# Designing a minibinder against a Streptomyces DUF5655 domain-containing protein

The target is a DUF5655 domain-containing protein from Streptomyces.

Target sequence: MAELAEAVDEVLLGLGDGVTRVQRKQYAAYQRLRNFACVCPPQQTKLLVYLKADPKEVDLIPGFTRDMTGLGHHGTGDLEVQLRTERDLERAQDLFRLSYAAA

Starting binder sequence: GLSPEEIERELETVRRLYAIARDALDNGRPLSEEEKERIRREFGAASQRLHQIDDPEIRHNVFGSAVIRLMALLDEVMPGSEELDALLDRMPIP

Predicted starting complex, target first:
Amino acid sequence: MAELAEAVDEVLLGLGDGVTRVQRKQYAAYQRLRNFACVCPPQQTKLLVYLKADPKEVDLIPGFTRDMTGLGHHGTGDLEVQLRTERDLERAQDLFRLSYAAA
Amino acid sequence: GLSPEEIERELETVRRLYAIARDALDNGRPLSEEEKERIRREFGAASQRLHQIDDPEIRHNVFGSAVIRLMALLDEVMPGSEELDALLDRMPIP
């Protein structure tokens, strides 16, 4: 999972020259003007990323994307993305771009 | 461990705190000292309770979906705050 987390970091930082990372013990936040992605600590088999994308504009795929608005909150981090493999990261790149564009 | 009902109670607490911070961000207002103290007390306690979830997949999902989301919002509301840094440094890692 550490290699996948490094690949995610590279992809998020590469979305634009203005992207900055704020590192905390519990997560990393990626910002344009505001947060557009939050990357959780790697688990043994998966990595969770929370995006600013509107879940209603995304085809939700069980085990890959989950709508977080059902928890009674709106705003940043409404779309959860679960990454297990490099293939999942490839699938997620359009979602990352979508969240970046909305920031 | 926590029962599903106990998890939901802590999540309700986190949701209420999220709403307070979201309102502050959306309206460009600073959090009051009372709001900061409530967040410090209630968010700290909720995160410690939620860390007691036995199933590591459930625990990580709860932290990502609720705890980390609120941490990230607070970083936007109070950028560079030493008080926030102290609070987040004391909170558990999932």

Every structure here is a prediction, and every statement about binding is drawn from those predictions rather than from measurement.

1. What happens when the binder's third helix takes two changes, N to E at position 61 and G to P at position 64? Computed binding goes up, and this design becomes the incumbent. The starting binder has no reliable placement on the target, but now E61 forms a salt bridge with target R66, and P64 rests against target L48 and Y50. A charge pair and a nonpolar ring both plausibly suit this patch, though neither change can be credited alone.

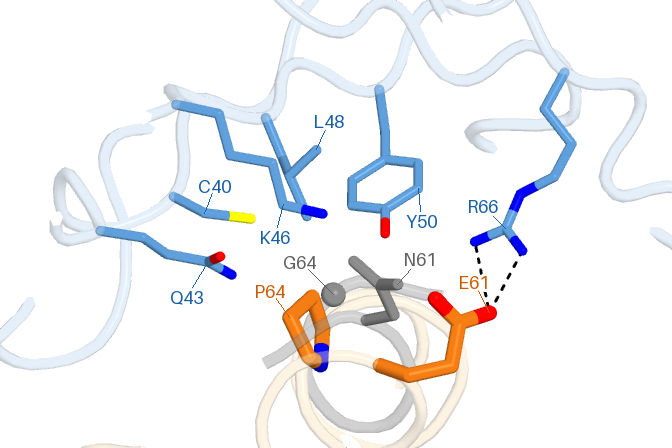
N to E at 61 and G to P at 64 near target L48, Y50 and R66, with old side chains gray, new ones orange and target residues blue. Throughout, dashed lines are the polar contacts of just the one model drawn; the text follows the consensus of the predictions, so the two can differ.

2. How does the binder fare with S to Q at position 65, next to the proline? Computed binding goes down sharply. In the incumbent, S65 makes a backbone hydrogen bond to target Y50; with glutamine, the binder cannot be placed with confidence. Glutamine has the same backbone groups, so the trouble presumably lies in its longer, neutral side chain.

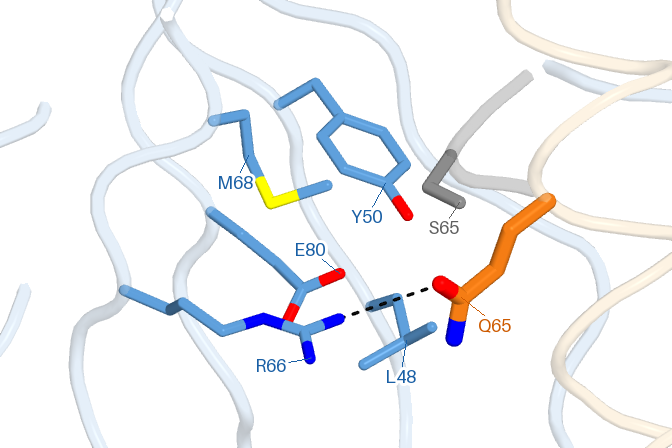
S to Q at position 65, with target Y50, R66 and M68.

3. Does D to E at position 75, farther along the third helix, make a difference? Computed binding holds about level, so the incumbent keeps D75. Either acid lies against target R24, forms a salt bridge with it and hydrogen bonds to target Y27. Binder R69 also gains contact with target M68, to no evident benefit. The site seems to tolerate extra length when the carboxylate is preserved.

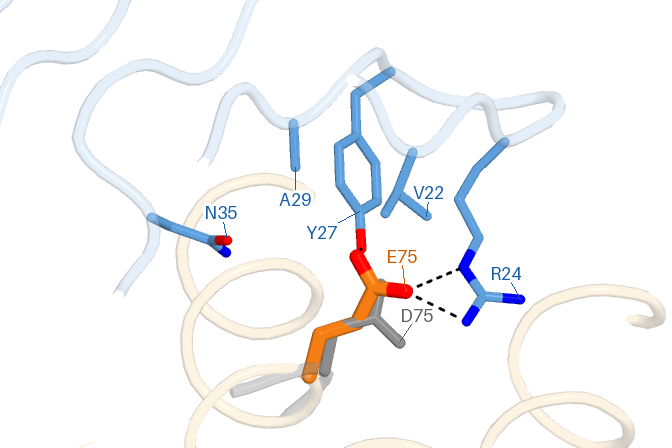
D to E at position 75, with target R24 and Y27.

4. What about A to H at position 72, in the same helix? The change sends computed binding far down. Binder A72 sits against target Y27 and makes a backbone hydrogen bond to target N35, whereas the histidine design has no dependable bound arrangement. A likely reading is that the helix comes too close to the target here to fit a ring.

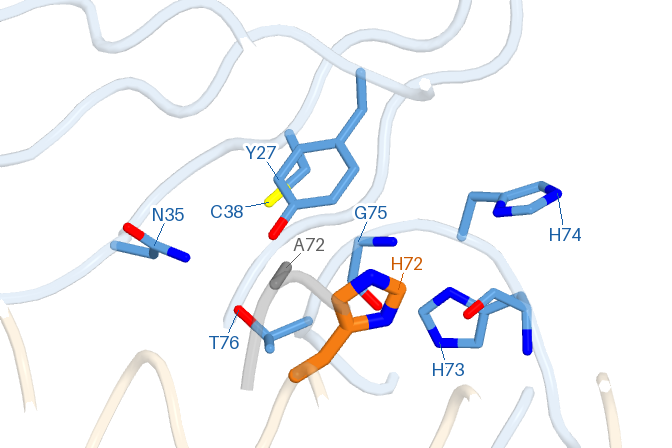
A to H at position 72, with target Y27, N35 and C38.

5. What follows from F to W at position 63, also in the third helix? Computed binding goes up by a wide margin, making this the incumbent. F63 has no lasting contact with the target, but W63 hydrogen bonds to target Q26, and its ring NH, which phenylalanine lacks, may explain the gain. Other contacts shift too: binder P92 replaces L88 in making a backbone hydrogen bond to target Q26, and binder R69 meets target M68. Binder D75 and L88 stop pressing against target R24, although the D75 salt bridge survives.

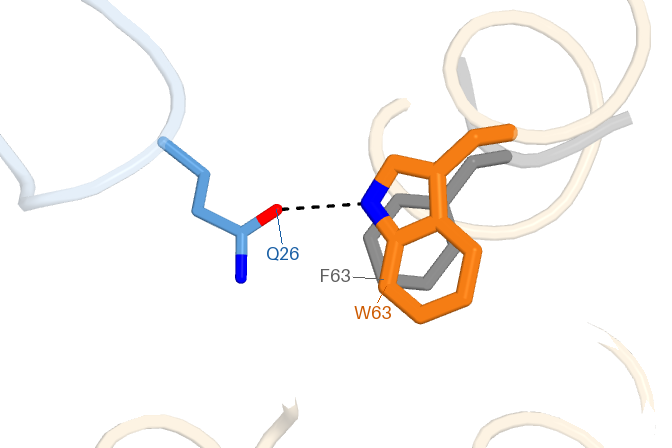
F to W at position 63, with target Q26.

6. How do H to Y at position 60 and D to M at position 75 work together? Computed binding goes down steeply, and no convincing complex emerges. In the incumbent, H60 makes a backbone hydrogen bond to target Q43, while D75 engages target R24 and Y27. Methionine cannot form the salt bridge that both acids make at 75, which is a plausible cause, but the tyrosine may share the blame.

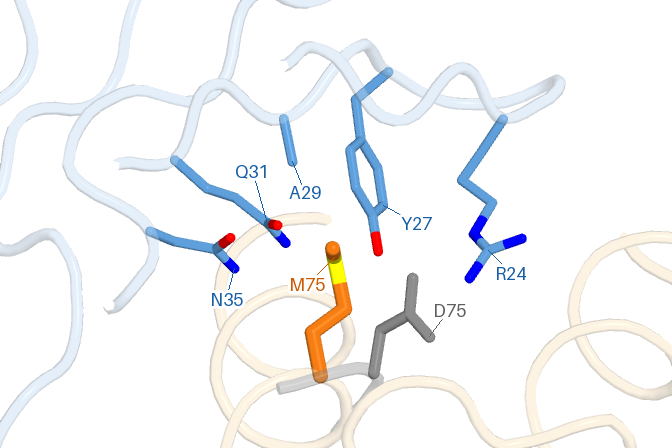
D to M at position 75, with target R24 and Y27.

7. In the first helix, what does Y to R at position 18 do? Computed binding goes down. The hydrogen bond from binder Y18 to target D78 becomes a salt bridge, and new contacts appear from binder W63, R69 and D89 to target Q26, M68 and K25, respectively. These contacts do not explain the decline: an added charge pair need not improve a design.

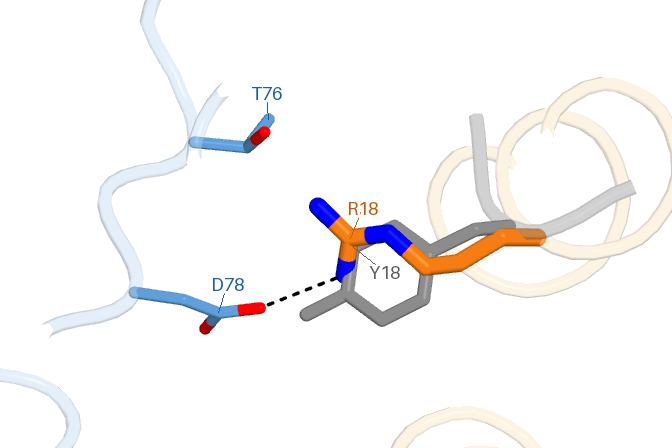
Y to R at position 18, with target T76 and D78.

8. Back in the third helix, what comes of E to D at position 76? This takes computed binding down. Binder E76 forms salt bridges with target R34 and K52, touches target N35 and hydrogen bonds to its backbone. D76 keeps most of this but touches R34 without the salt bridge, and binder A72 gains a backbone hydrogen bond to target N35. The shorter acid probably positions its charge less well.

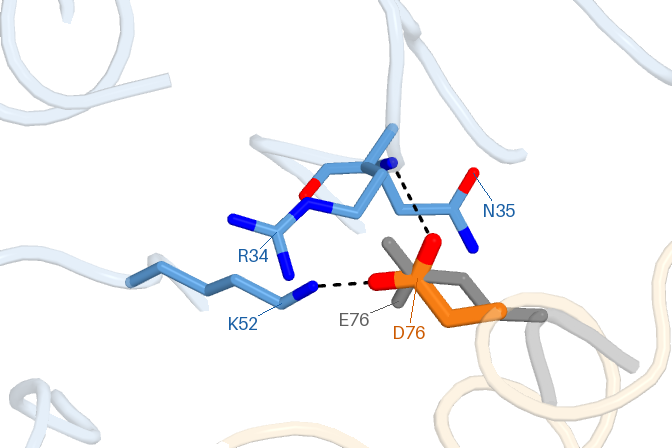
E to D at position 76, with target R34, K52 and N35.

9. What if Y to K at position 18 accompanies M to L at position 71? Computed binding goes a long way down. Binder K18 finds no stable partner, so the hydrogen bond to target D78 is gone. M71 lies against target Q26 and Y27, while L71 reaches only Q26. Binder A72 also loses target C38, though binder R69 gains a hydrogen bond to the backbone of target M68. Both changes give up contact, and their effects cannot be separated.

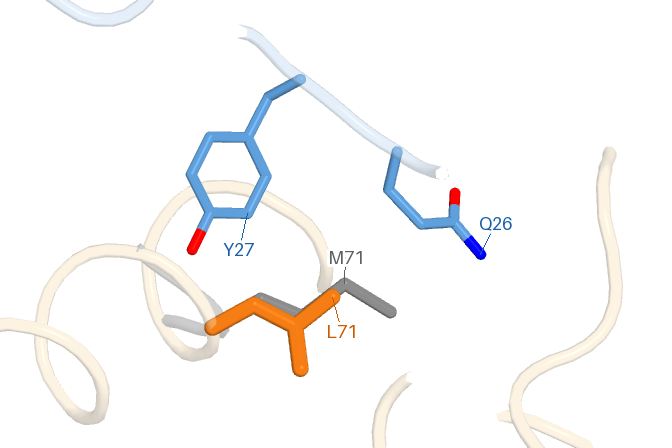
M to L at position 71, with target Q26 and Y27.

10. Where do I to F at position 68 and E to N at position 76 lead? Computed binding goes down heavily. Binder I68 nestles among target Q26, Y27 and C40, and E76 pairs with target R34 and K52, but the changed binder has no trustworthy placement. The phenyl ring may crowd its site, the neutral amide may miss the salt bridges, or both.

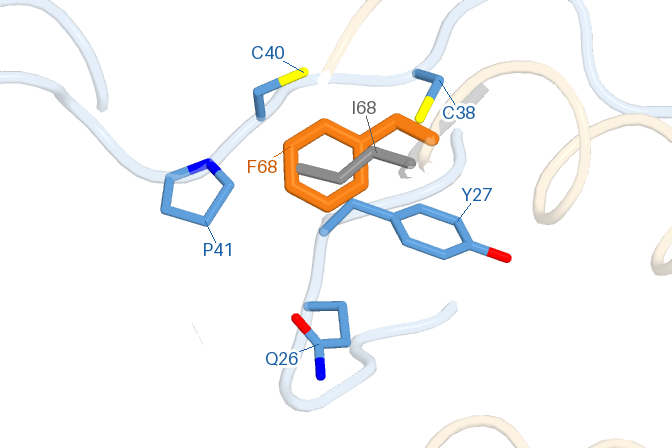
I to F at position 68, with target Q26, Y27 and C40.

11. With W63 now in place, how does S to Q at position 65 turn out? Once again, computed binding goes far down. This time a complex is predicted, with Q65 touching target M68 but lacking the backbone hydrogen bond to target Y50. Binder W63 and P92 lose their hydrogen bonds to target Q26, while binder L88 and D75 resume their earlier contacts. The change appears to undo much of the arrangement that arrives with the tryptophan.

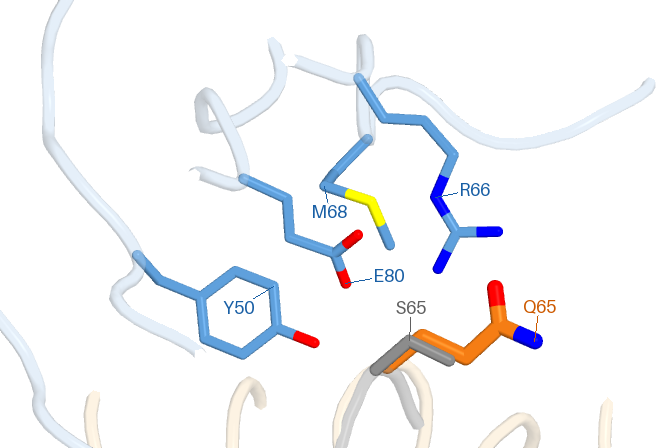
S to Q at position 65, with target Y50, R66 and M68.

12. What is the effect of Y to Q at position 18? Computed binding moves down. Glutamine can donate a hydrogen bond in principle, yet Q18 holds neither tyrosine's partner, target D78, nor anything else on the target. Since arginine also falls short despite reaching D78, the shape of the tyrosine ring may matter along with its hydroxyl.

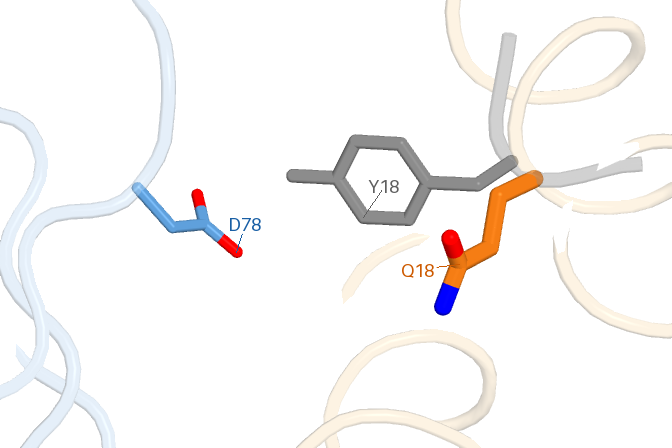
Y to Q at position 18, with target D78.

13. How does the binder respond to L to W at position 25 and I to Y at position 68? Computed binding goes down greatly, and the binding geometry becomes uncertain. In the incumbent, L25 in the first helix leans on target R34, and I68 meets target Q26, Y27 and C40. Both changes put large aromatics into existing contacts, so crowding at either site is a reasonable guess.

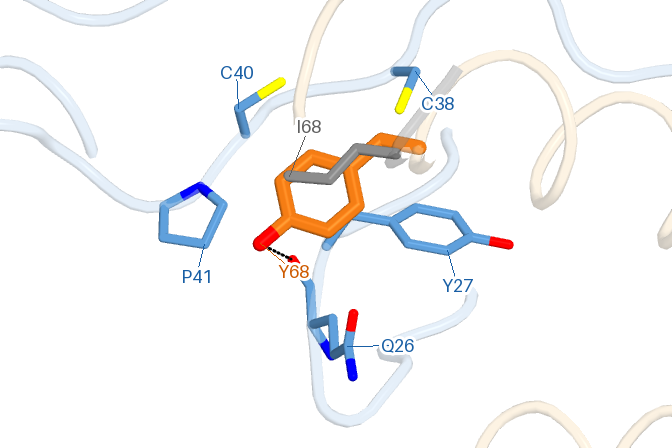
I to Y at position 68, with target Q26, Y27 and C40.

14. What does E to K at position 76 bring? Computed binding goes down sharply, with no credible bound arrangement. Binder E76 pairs with the positive side chains of target R34 and K52, which would be expected to repel a lysine. Together with the aspartate design, this suggests that both charge and reach count here.

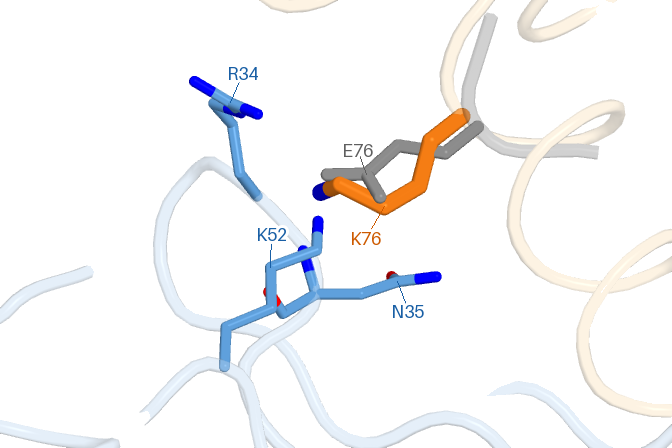
E to K at position 76, laid onto the earlier design's pose, with target R34, N35 and K52.

15. How does S to E at position 65 play out? Computed binding goes up, and the design takes over as incumbent. E65 keeps serine's backbone hydrogen bond to target Y50, adds a salt bridge with target R66 and lies against target M68. Binder P64 also reaches target C40, while the salt bridges from binder E61 to target R66 and from binder R69 to target D78 are lost. Glutamine is nearly the same size and fares much worse, so the negative charge probably makes the difference.

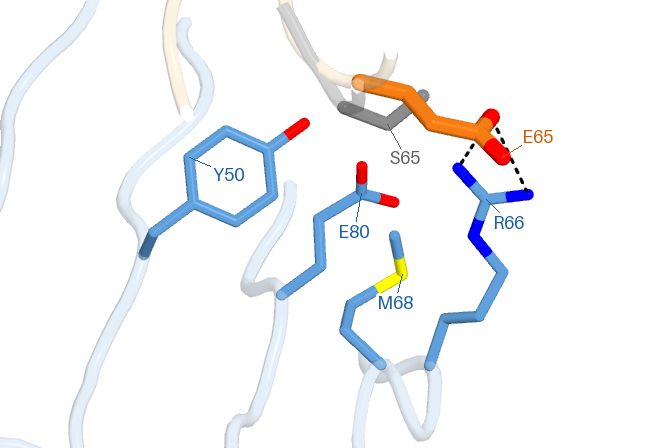
S to E at position 65, with target Y50, R66 and M68.

16. What results from R to Q at position 22 together with I to V at position 68? Computed binding goes far down, and the binder has no reliable position. In the incumbent, R22 in the first helix touches target H73 and forms a salt bridge with target D78, while I68 contacts target Y27 and C40. Glutamine removes the charge and valine trims the nonpolar surface; either loss could be responsible.

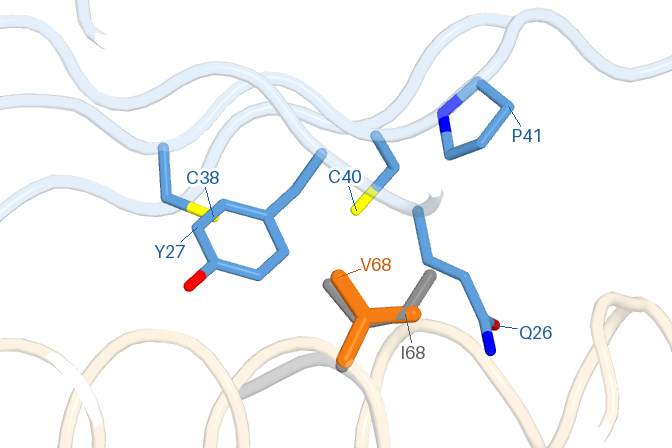
I to V at position 68, laid onto the earlier design's pose, with target Y27 and C40.

The best design overall is design 15, with a confidently predicted interface and computed binding far above that of the start. It carries N to E at position 61, F to W at position 63, G to P at position 64 and S to E at position 65.

Final binder sequence: GLSPEEIERELETVRRLYAIARDALDNGRPLSEEEKERIRREFGAASQRLHQIDDPEIRHEVWPEAVIRLMALLDEVMPGSEELDALLDRMPIP

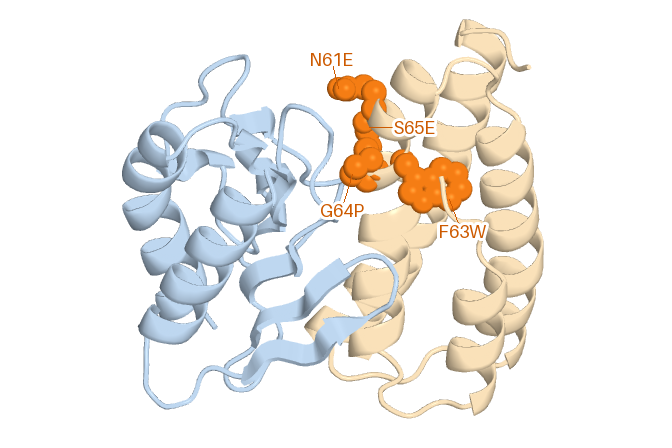
The whole final complex, with the target pale blue, the binder pale orange and the side chains that differ from the start as orange spheres.

The predictions favor a binder whose third helix carries most of the interface, with a nonpolar center flanked by acids. In the center, P64 meets target C40, L48 and Y50, while I68, M71 and the small A72 gather around target Y27. On one side, E61 and E65 pair with target K46 and R66, respectively. On the other, an acid of either length at 75 pairs with target R24, and glutamate at 76 reaches target K52 and N35. Tryptophan at 63 offers a hydrogen bond to target Q26, and the first helix contributes Y18 and R22, both directed at target D78.

The predictions disfavor glutamine at binder position 65, histidine at 72, a shorter or positive side chain at 76, and arginine or glutamine at 18. They also lean toward keeping isoleucine at 68, methionine at 71 and the charges at 22 and 75, although that evidence comes only from paired changes.